# A helical minibinder against an MPN domain protein

The target is an MPN domain-containing protein from *Desulfosarcina*, possibly a single domain of a longer chain. Its site consists mainly of two helical stretches, one central and one C-terminal, where nonpolar side chains lie among charged and polar ones. The binder has 82 residues and three helices. Nothing here rests on binding measurements: every structure and effect is a prediction.

Target sequence: MNRKEYRFYAYKLHMVKEQEILFLGGDSINNSASSSKLIKKVIRELGQTDRENFVVVMLNTKLKPIGANLVSTGSLAQCMVQPREIIKAALNMPCKALILGHNHPSGDPSPSVEDKLITLMIMASAHLFDVQILDHLIVDMDSDAYQSFADEKIIEDTKHKVRGVMDQISRL

Starting binder: MSEAAKQRAEALLADRLLAFLMKALEFLRLEPGSPENREAYAQVRRMSDEILEEMGAVGPGDYQDAKDLLDEVIREIEEANQ

Predicted starting complex, target first:
Amino acid sequence: MNRKEYRFYAYKLHMVKEQEILFLGGDSINNSASSSKLIKKVIRELGQTDRENFVVVMLNTKLKPIGANLVSTGSLAQCMVQPREIIKAALNMPCKALILGHNHPSGDPSPSVEDKLITLMIMASAHLFDVQILDHLIVDMDSDAYQSFADEKIIEDTKHKVRGVMDQISRL
Amino acid sequence: MSEAAKQRAEALLADRLLAFLMKALEFLRLEPGSPENREAYAQVRRMSDEILEEMGAVGPGDYQDAKDLLDEVIREIEEANQ
């Protein structure tokens, strides 16, 4: 019986800069209004405004943007945002926090149930890797309308509940 | 409980929470009332019960926060399916 041969490639992992984004947003990204403007800028630069785009902005410990990634562009009915794609980007950069964002082509910034569940999945995944989710912005590309999960206290409430589920084990 | 045992248990609950959320999303994307939709909903309920059973064994601390989270998800998907 001959021995089996296996041939496969060795890979290197690294981030590749695609383009520079210039944002004139003041000192730091520390409120929903500045976050919404940054998210809209990223979507305009990287996405297609006639479609739903999901983006992540990576921030350092001083809340300054250090990277952005277009996670998904797709149909309105099939938002296939996977937490692994967001966490993968965050772990390859010296970031402590993320801002999530997407647009509704309809212009209505109200979150769907899917938007809420995807945010919860990302927050649960990010918790495992000590990556903080500061906000999720839903923006209208044609006006100043937006909705901030943080402003609606959804981020704070979700963080407590996620911690309650995932940290309960430390008491056993 | 040893630190290694705590880490393993935390990872197991995190995995179950993520699986629960994935099934909830599947339920929303299936045709309302179809056999697959009904089975996905039944699985969502079973996964919730399993998570709460394990957390009940730990104690009452964050149990209510977990229950509130799971119940909220179930309420949201039920309302969206109508």
């Amino acid at each position: 019986m001959n021995r089996k041969e296996y041939r496969f490639y060795a890979y290197k992992l690294h981030m590749v800069k695609e383009q520079e984004i210039l944002f004139l947003g003041g000192d730091s990204i520390n409120n929903s209004a500045s976050s919404s403007k940054l998210i809209k800028k990223v979507i305009r630069e990287l996405g297609q405004t006639d479609r739903e785009n999901f983006v992540v902005v990576m921030l350092n410990t001083k809340l300054k943007p250090i990277g952005a990634n277009l996670v998904s562009t797709g149909s309105l009915a099939q938002c296939m945002v996977q937490p692994r794609e967001i966490i993968k980007a965050a772990l390859n950069m010296p970031c402590k926090a993320l801002i999530l964002g997407h647009n509704h082509p309809s212009g209505d910034p109200s979150p769907s149930v899917e938007d809420k569940l995807i945010t919860l999945m990302i927050m649960a995944s990010a918790h495992l890797f000590d990556v903080q989710i500061l906000d999720h912005l839903i923006v209208d590309m044609d006006s100043d309308a937006y909705q901030s999960f943080a402003d609606e206290k959804i981020i704070e409430d979700t963080k407590h509940k996620v911690r309650g589920v995932m940290d309960q084990i430390s008491r056993l | 409980m040893s630190e290694a045992a705590k880490q393993r248990a935390e990872a197991l609950l995190a995995d179950r929470l993520l699986a629960f959320l994935m099934k909830a999303l599947e339920f929303l994307r299936l045709e309302p009332g179809s056999p697959e939709n009904r089975e996905a909903y039944a699985q969502v309920r079973r996964m919730s019960d399993e998570i709460l059973e394990e957390m009940g064994a730990v104690g009452p601390g964050d149990y209510q926060d977990a229950k509130d989270l799971l119940d909220e998800v179930i309420r949201e998907i039920e309302e969206a399916n109508q």

Each mutant is compared with the parent sequence, the best-ranked design up to that point, and its changes carry forward only if it ranks better.

## Along the target's central helix

The first mutant changes glutamate 76 to leucine in binder helix 3, where the glutamate touches target Val113 and forms a salt bridge with Lys116. It ranks about the same. Leucine keeps the Val113 contact without the bridge, suggesting that this charge pair is dispensable.

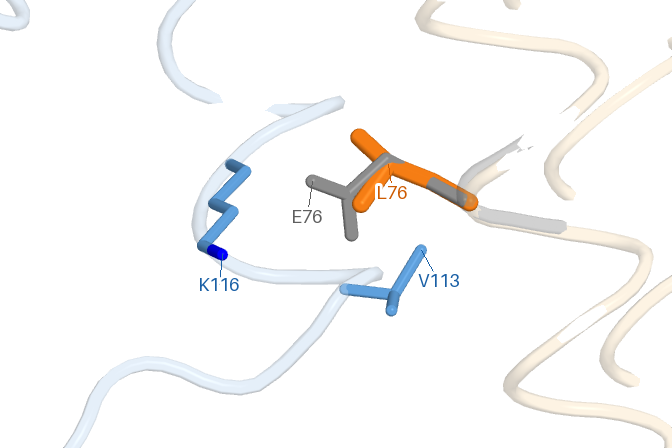
Glutamate 76 to leucine, with the old side chain gray, the new one orange, and target Val113 and Lys116 blue. These views use one predicted model apiece and draw its polar contacts as dashes; some don't hold up in repeat predictions, and the text doesn't count them.

Leucine 25 to isoleucine, in helix 1, comes with glutamate 72 to aspartate, in helix 3. The leucine lies against target Glu114, Leu117 and Met121, while the glutamate has no steady partner. The pair is predicted to improve binding and is kept. Isoleucine adds target Met80 and aspartate forms a salt bridge with target Lys161, although some packing elsewhere is lost. Either change could be responsible.

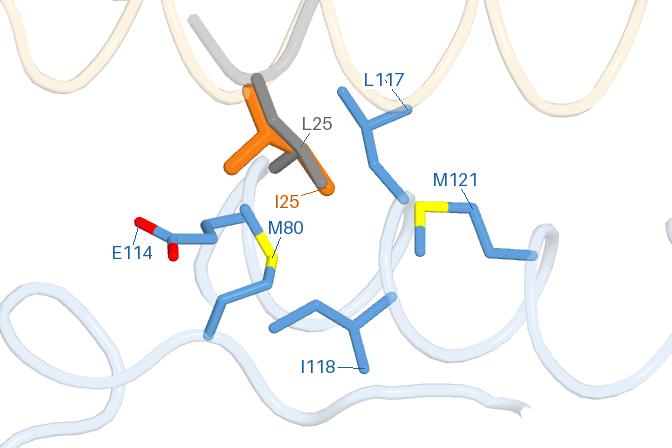
Leucine 25 to isoleucine, with target Met80, Glu114, Leu117 and Met121.

Isoleucine 77 to leucine and alanine 80 to leucine alter the end of helix 3, where the isoleucine grazes target Val113 and Leu117 and the alanine rests on Val113. This mutant ranks far worse and yields no reliable pose. Crowding near Val113 is possible, but the two changes cannot be separated.

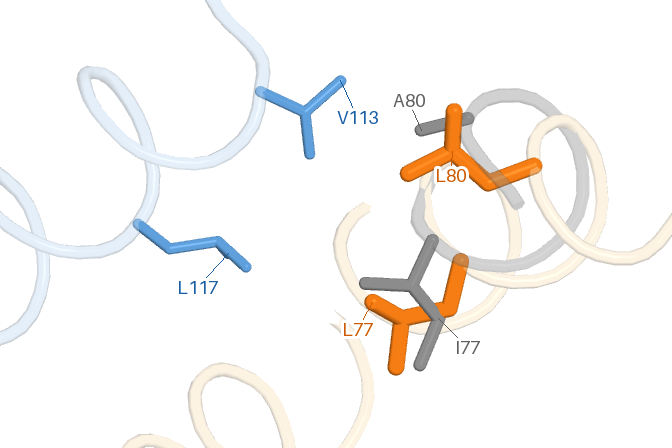
Isoleucine 77 and alanine 80 to leucine, with target Val113 and Leu117.

## The two ends of binder helix 3

Aspartate 65 to alanine replaces a residue that only brushes target Gly164 and Arg171. The change is predicted to stabilize the complex and carries forward. Alanine lightly meets target Gly164, Val165 and Gln168, and binder Leu13 gains contact with Val165. A small, helix-favoring side chain probably suits this spot better than a carboxylate that needs water.

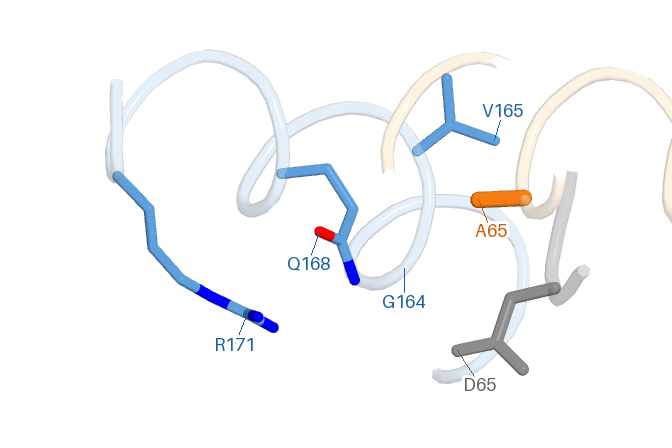
Aspartate 65 to alanine, with target Gly164, Val165, Gln168 and Arg171.

Glutamate 76 to valine revisits a side chain that now contacts only target Val113. The result ranks far worse, with no dependable binding geometry. Since leucine is tolerated in an earlier background, valine's β-branching and weak helix preference are likelier causes than lost charge.

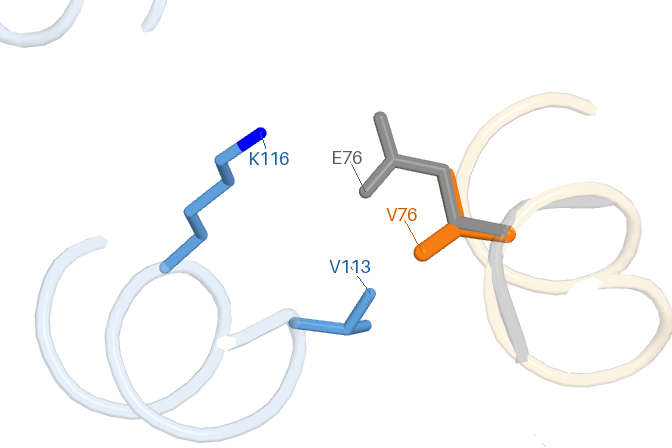
Glutamate 76 to valine, laid onto the parent's pose, with target Val113 and Lys116.

## The face of binder helix 1

Lying just within reach of target Ala124, leucine 17 is changed to lysine. Binding is predicted to be severely impaired, and the binder cannot be placed with confidence. The leucine's faint contact does not explain this, though burying a charge may.

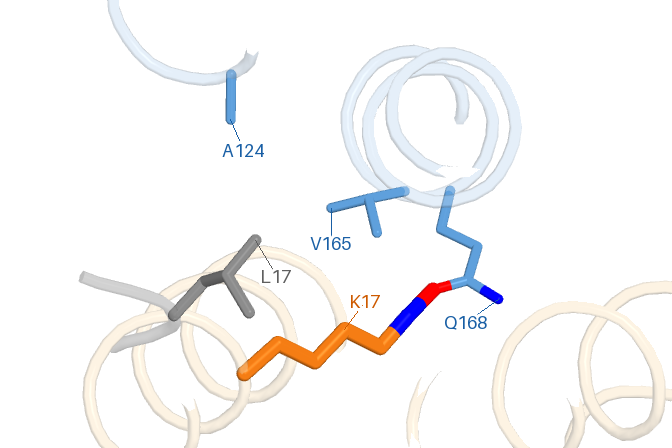
Leucine 17 to lysine, with target Ala124, Val165 and Gln168.

Leucine 18 to alanine shortens a side chain resting on target Met121. The mutant ranks better and becomes the parent sequence. Alanine still reaches Met121, while binder Ala66 and Leu69 gain contacts with target Val165 and Leu120, respectively. Less bulk here may let helix 3 settle closer.

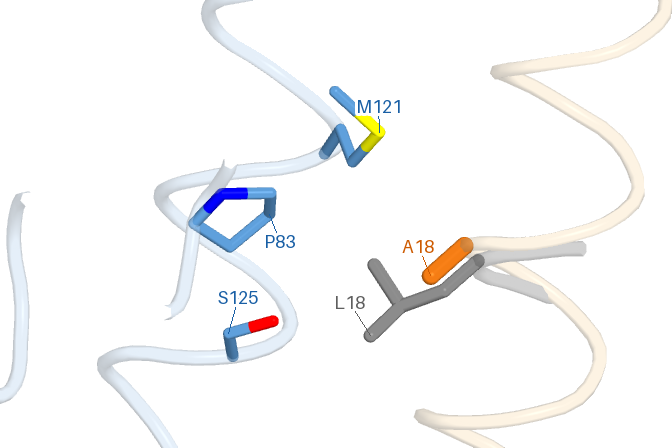
Leucine 18 to alanine, with target Pro83, Met121 and Ser125.

Leucine 28 to tyrosine is combined with aspartate 72 to phenylalanine. The leucine contacts target Val113 and Glu114, and the aspartate pairs with Lys161. Together the changes rank far worse, leaving no trustworthy pose. Phenylalanine cannot form the salt bridge, and either ring might be too large, so the cause is unresolved.

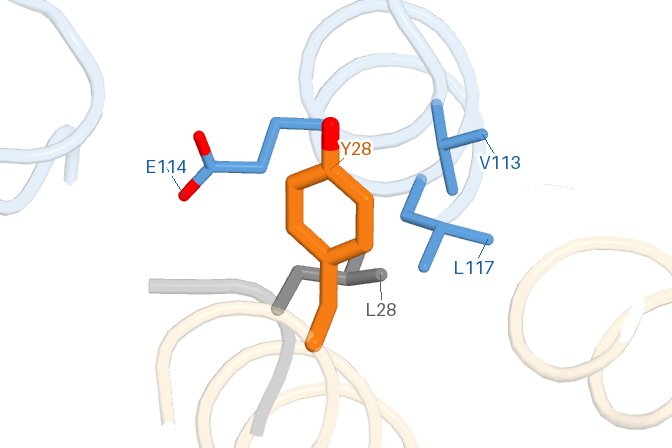
Leucine 28 to tyrosine, with target Val113, Glu114 and Leu117.

Leucine 21 to phenylalanine alters a central contact with target Leu120 and Met121. It is predicted to destabilize the complex greatly. The ring keeps both partners and binder Arg29 reaches target Met80, but binder Ala18 loses Met121. The larger side chain may disturb how the helix sits.

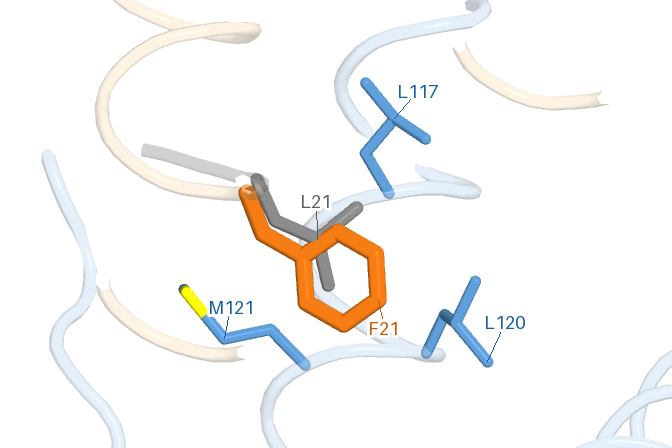
Leucine 21 to phenylalanine, with target Leu117, Leu120 and Met121.

Arginine 29 to tyrosine replaces a salt-bridge partner of target Glu114. The ranking is far worse, and no convincing complex emerges. Tyrosine cannot supply the positive charge, which may help anchor this end of helix 1.

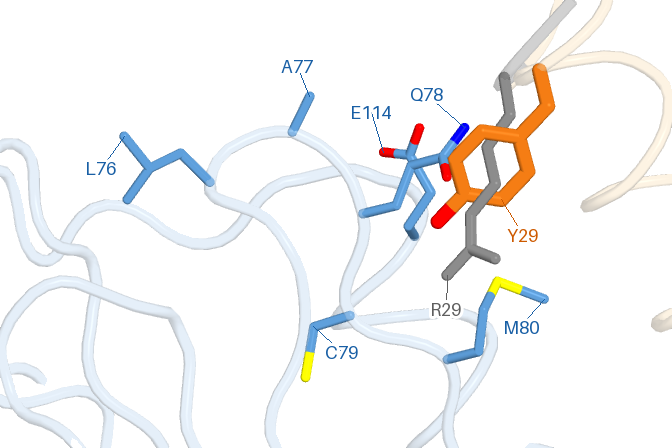
Arginine 29 to tyrosine, with target Ala77, Gln78, Met80 and Glu114.

Leucine 21 to glutamine puts an amide where the leucine meets target Leu120 and Met121. A large impairment of binding is predicted, with the pose left uncertain. Taken with phenylalanine, this suggests that the position needs both nonpolar character and a leucine-like shape.

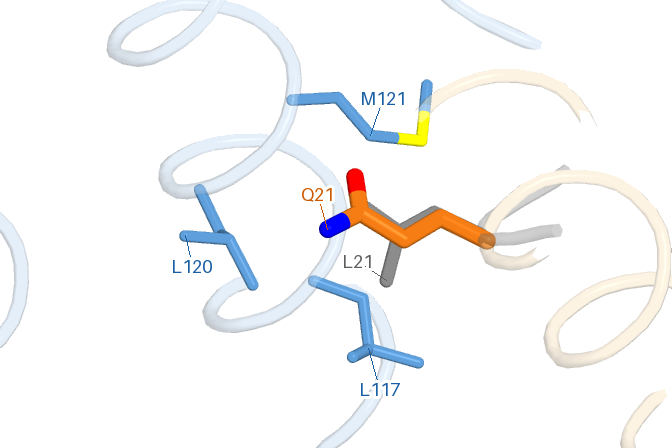
Leucine 21 to glutamine, with target Leu117, Leu120 and Met121.

## Around the target's C-terminus

Tyrosine 63 to phenylalanine removes a hydroxyl in the loop before helix 3, where the tyrosine skims target Gln168 and Leu172. The ranking hardly moves. Phenylalanine sits more closely against both, and binder Arg29 adds packing with target Glu114, apparently to little benefit.

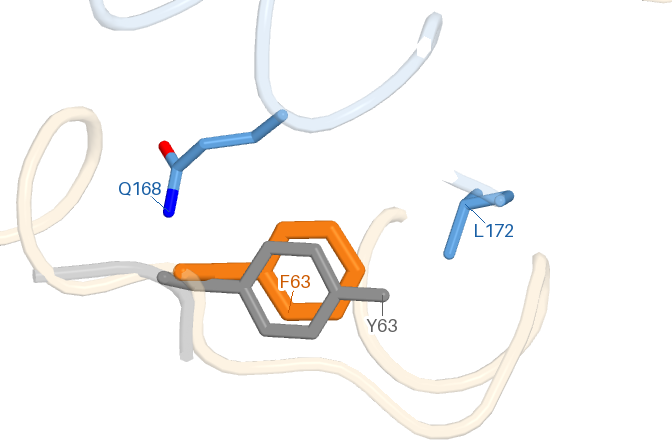
Tyrosine 63 to phenylalanine, with target Gln168 and Leu172.

In the same loop, valine 58 to isoleucine enlarges a residue touching target Leu172. Predicted binding is essentially unchanged. The contact persists, and the extra carbon finds no new partner.

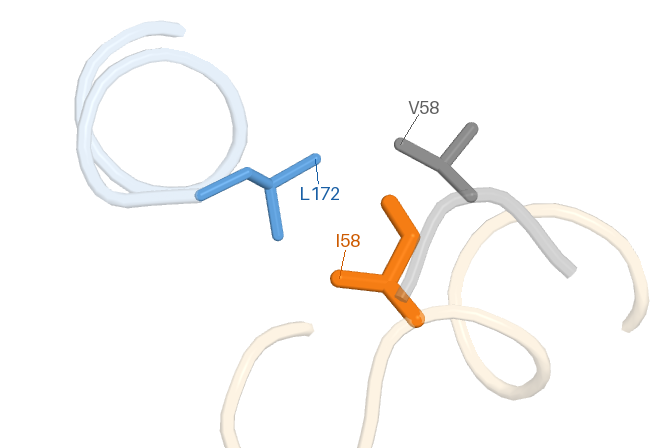
Valine 58 to isoleucine, with the old binder laid onto the new pose beside target Leu172.

Glutamate 31 to proline and proline 60 to glutamate alter separate loops. The original glutamate has no lasting target contact, and the original proline just reaches target Leu172. This mutant ranks level with the parent sequence. Neither new residue steadily engages the target, which may explain the tolerance, although binder Glu10 loses target Ile169.

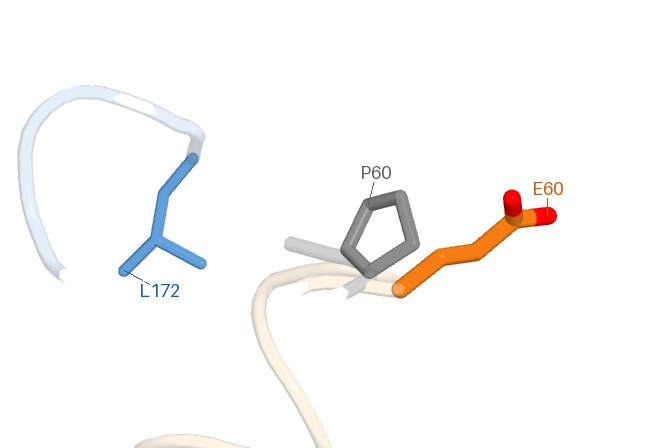
Proline 60 to glutamate in the double mutant, with target Leu172.

Aspartate 62 to histidine accompanies alanine 80 to tryptophan. The aspartate makes a backbone hydrogen bond with target Gln168, and the alanine touches Val113. The complex is predicted to be strongly destabilized. Histidine lies against Gln168 and hydrogen-bonds to its backbone, and tryptophan retains Val113, but binder Glu10 and Ala66 lose target Met166 and Val165, respectively. Added bulk at either site may shift the binder.

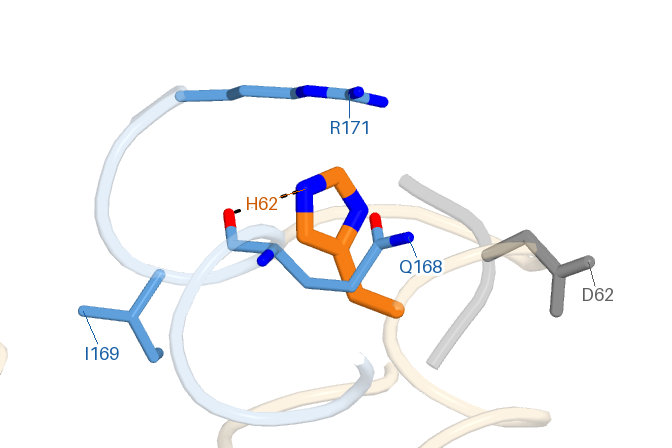
Aspartate 62 to histidine, with target Gln168, Ile169 and Arg171.

Proline 60 to glutamate now appears alone, at the fringe of target Leu172. It ranks about the same. Glutamate keeps the glancing contact and binder Glu10 again loses target Ile169, so neither the proline nor that packing seems essential.

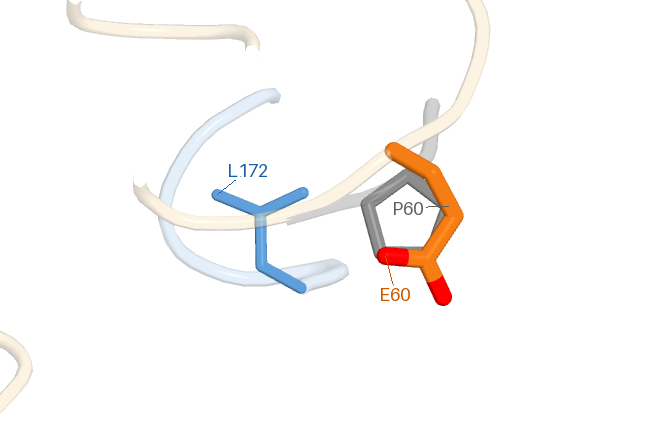
Proline 60 to glutamate, with target Leu172.

Leucine 13 to phenylalanine changes the helix 1 residue lying against target Val165 and Ile169. Binding is predicted to improve, and the change is retained. The ring keeps both contacts and adds target Met166, probably covering this nonpolar patch more fully.

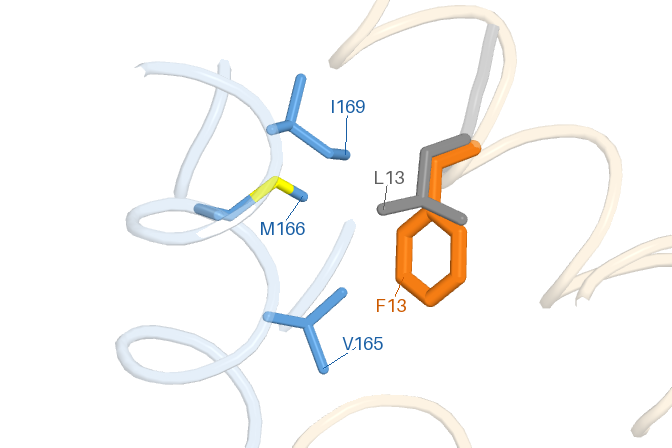
Leucine 13 to phenylalanine, with target Val165, Met166 and Ile169.

Tyrosine 63 to glycine removes a loop side chain that now rests on target Leu172. The mutant ranks much like the parent sequence. Glycine loses Leu172 and only grazes target Gln168, implying that the ring contributes little.

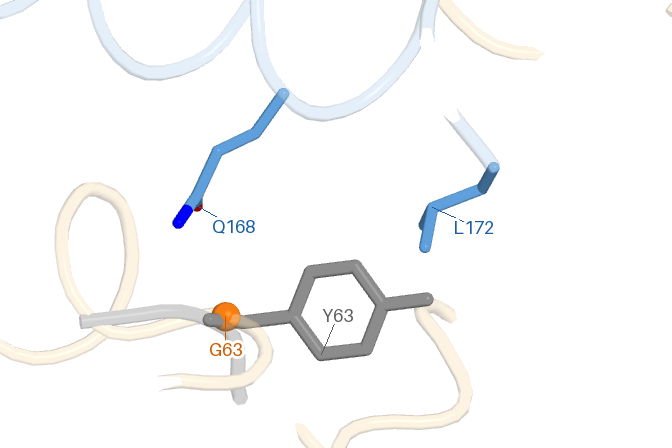
Tyrosine 63 to glycine, with target Gln168 and Leu172.

## The interface as a whole

The best design ranks far better than the start and has a confidently predicted interface. It differs from the starting binder by carrying Phe13, Ala18, Ile25, Ala65 and Asp72.

Final binder: MSEAAKQRAEALFADRLAAFLMKAIEFLRLEPGSPENREAYAQVRRMSDEILEEMGAVGPGDYQAAKDLLDDVIREIEEANQ

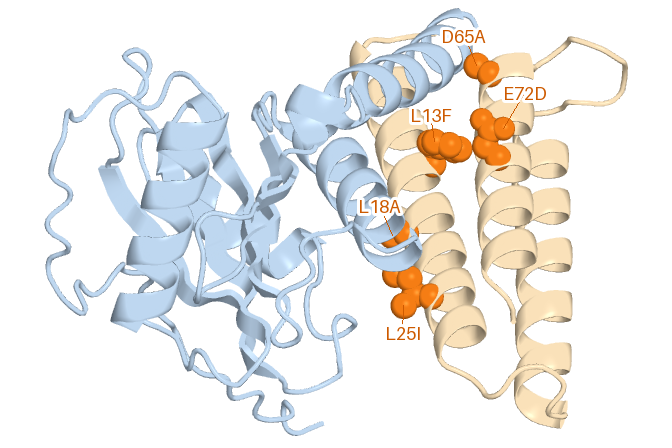
The final complex, with the target pale blue, the binder pale orange and the changed side chains as orange spheres.

The predictions favor a nonpolar binder face with carefully sized side chains. Phe13 covers target Val165, Met166 and Ile169, while the aliphatic binder residues Leu21, Ile25 and Leu28 follow the target's central helix. Alanine is preferred at binder positions 18 and 65. At the edges, binder Arg29 pairs with target Glu114 and binder Asp72 with target Lys161, although the contributions of Asp72 and Ile25 are never isolated.

The predictions disfavor phenylalanine or glutamine at binder position 21, lysine at 17, tyrosine at 29 and valine at 76. Enlarging binder Ala80 is suspect, but only on the evidence of double mutants. Loop positions 31, 58, 60 and 63 tolerate the changes tried without benefit, so predicted binding appears to rest mainly on the fit of helices 1 and 3.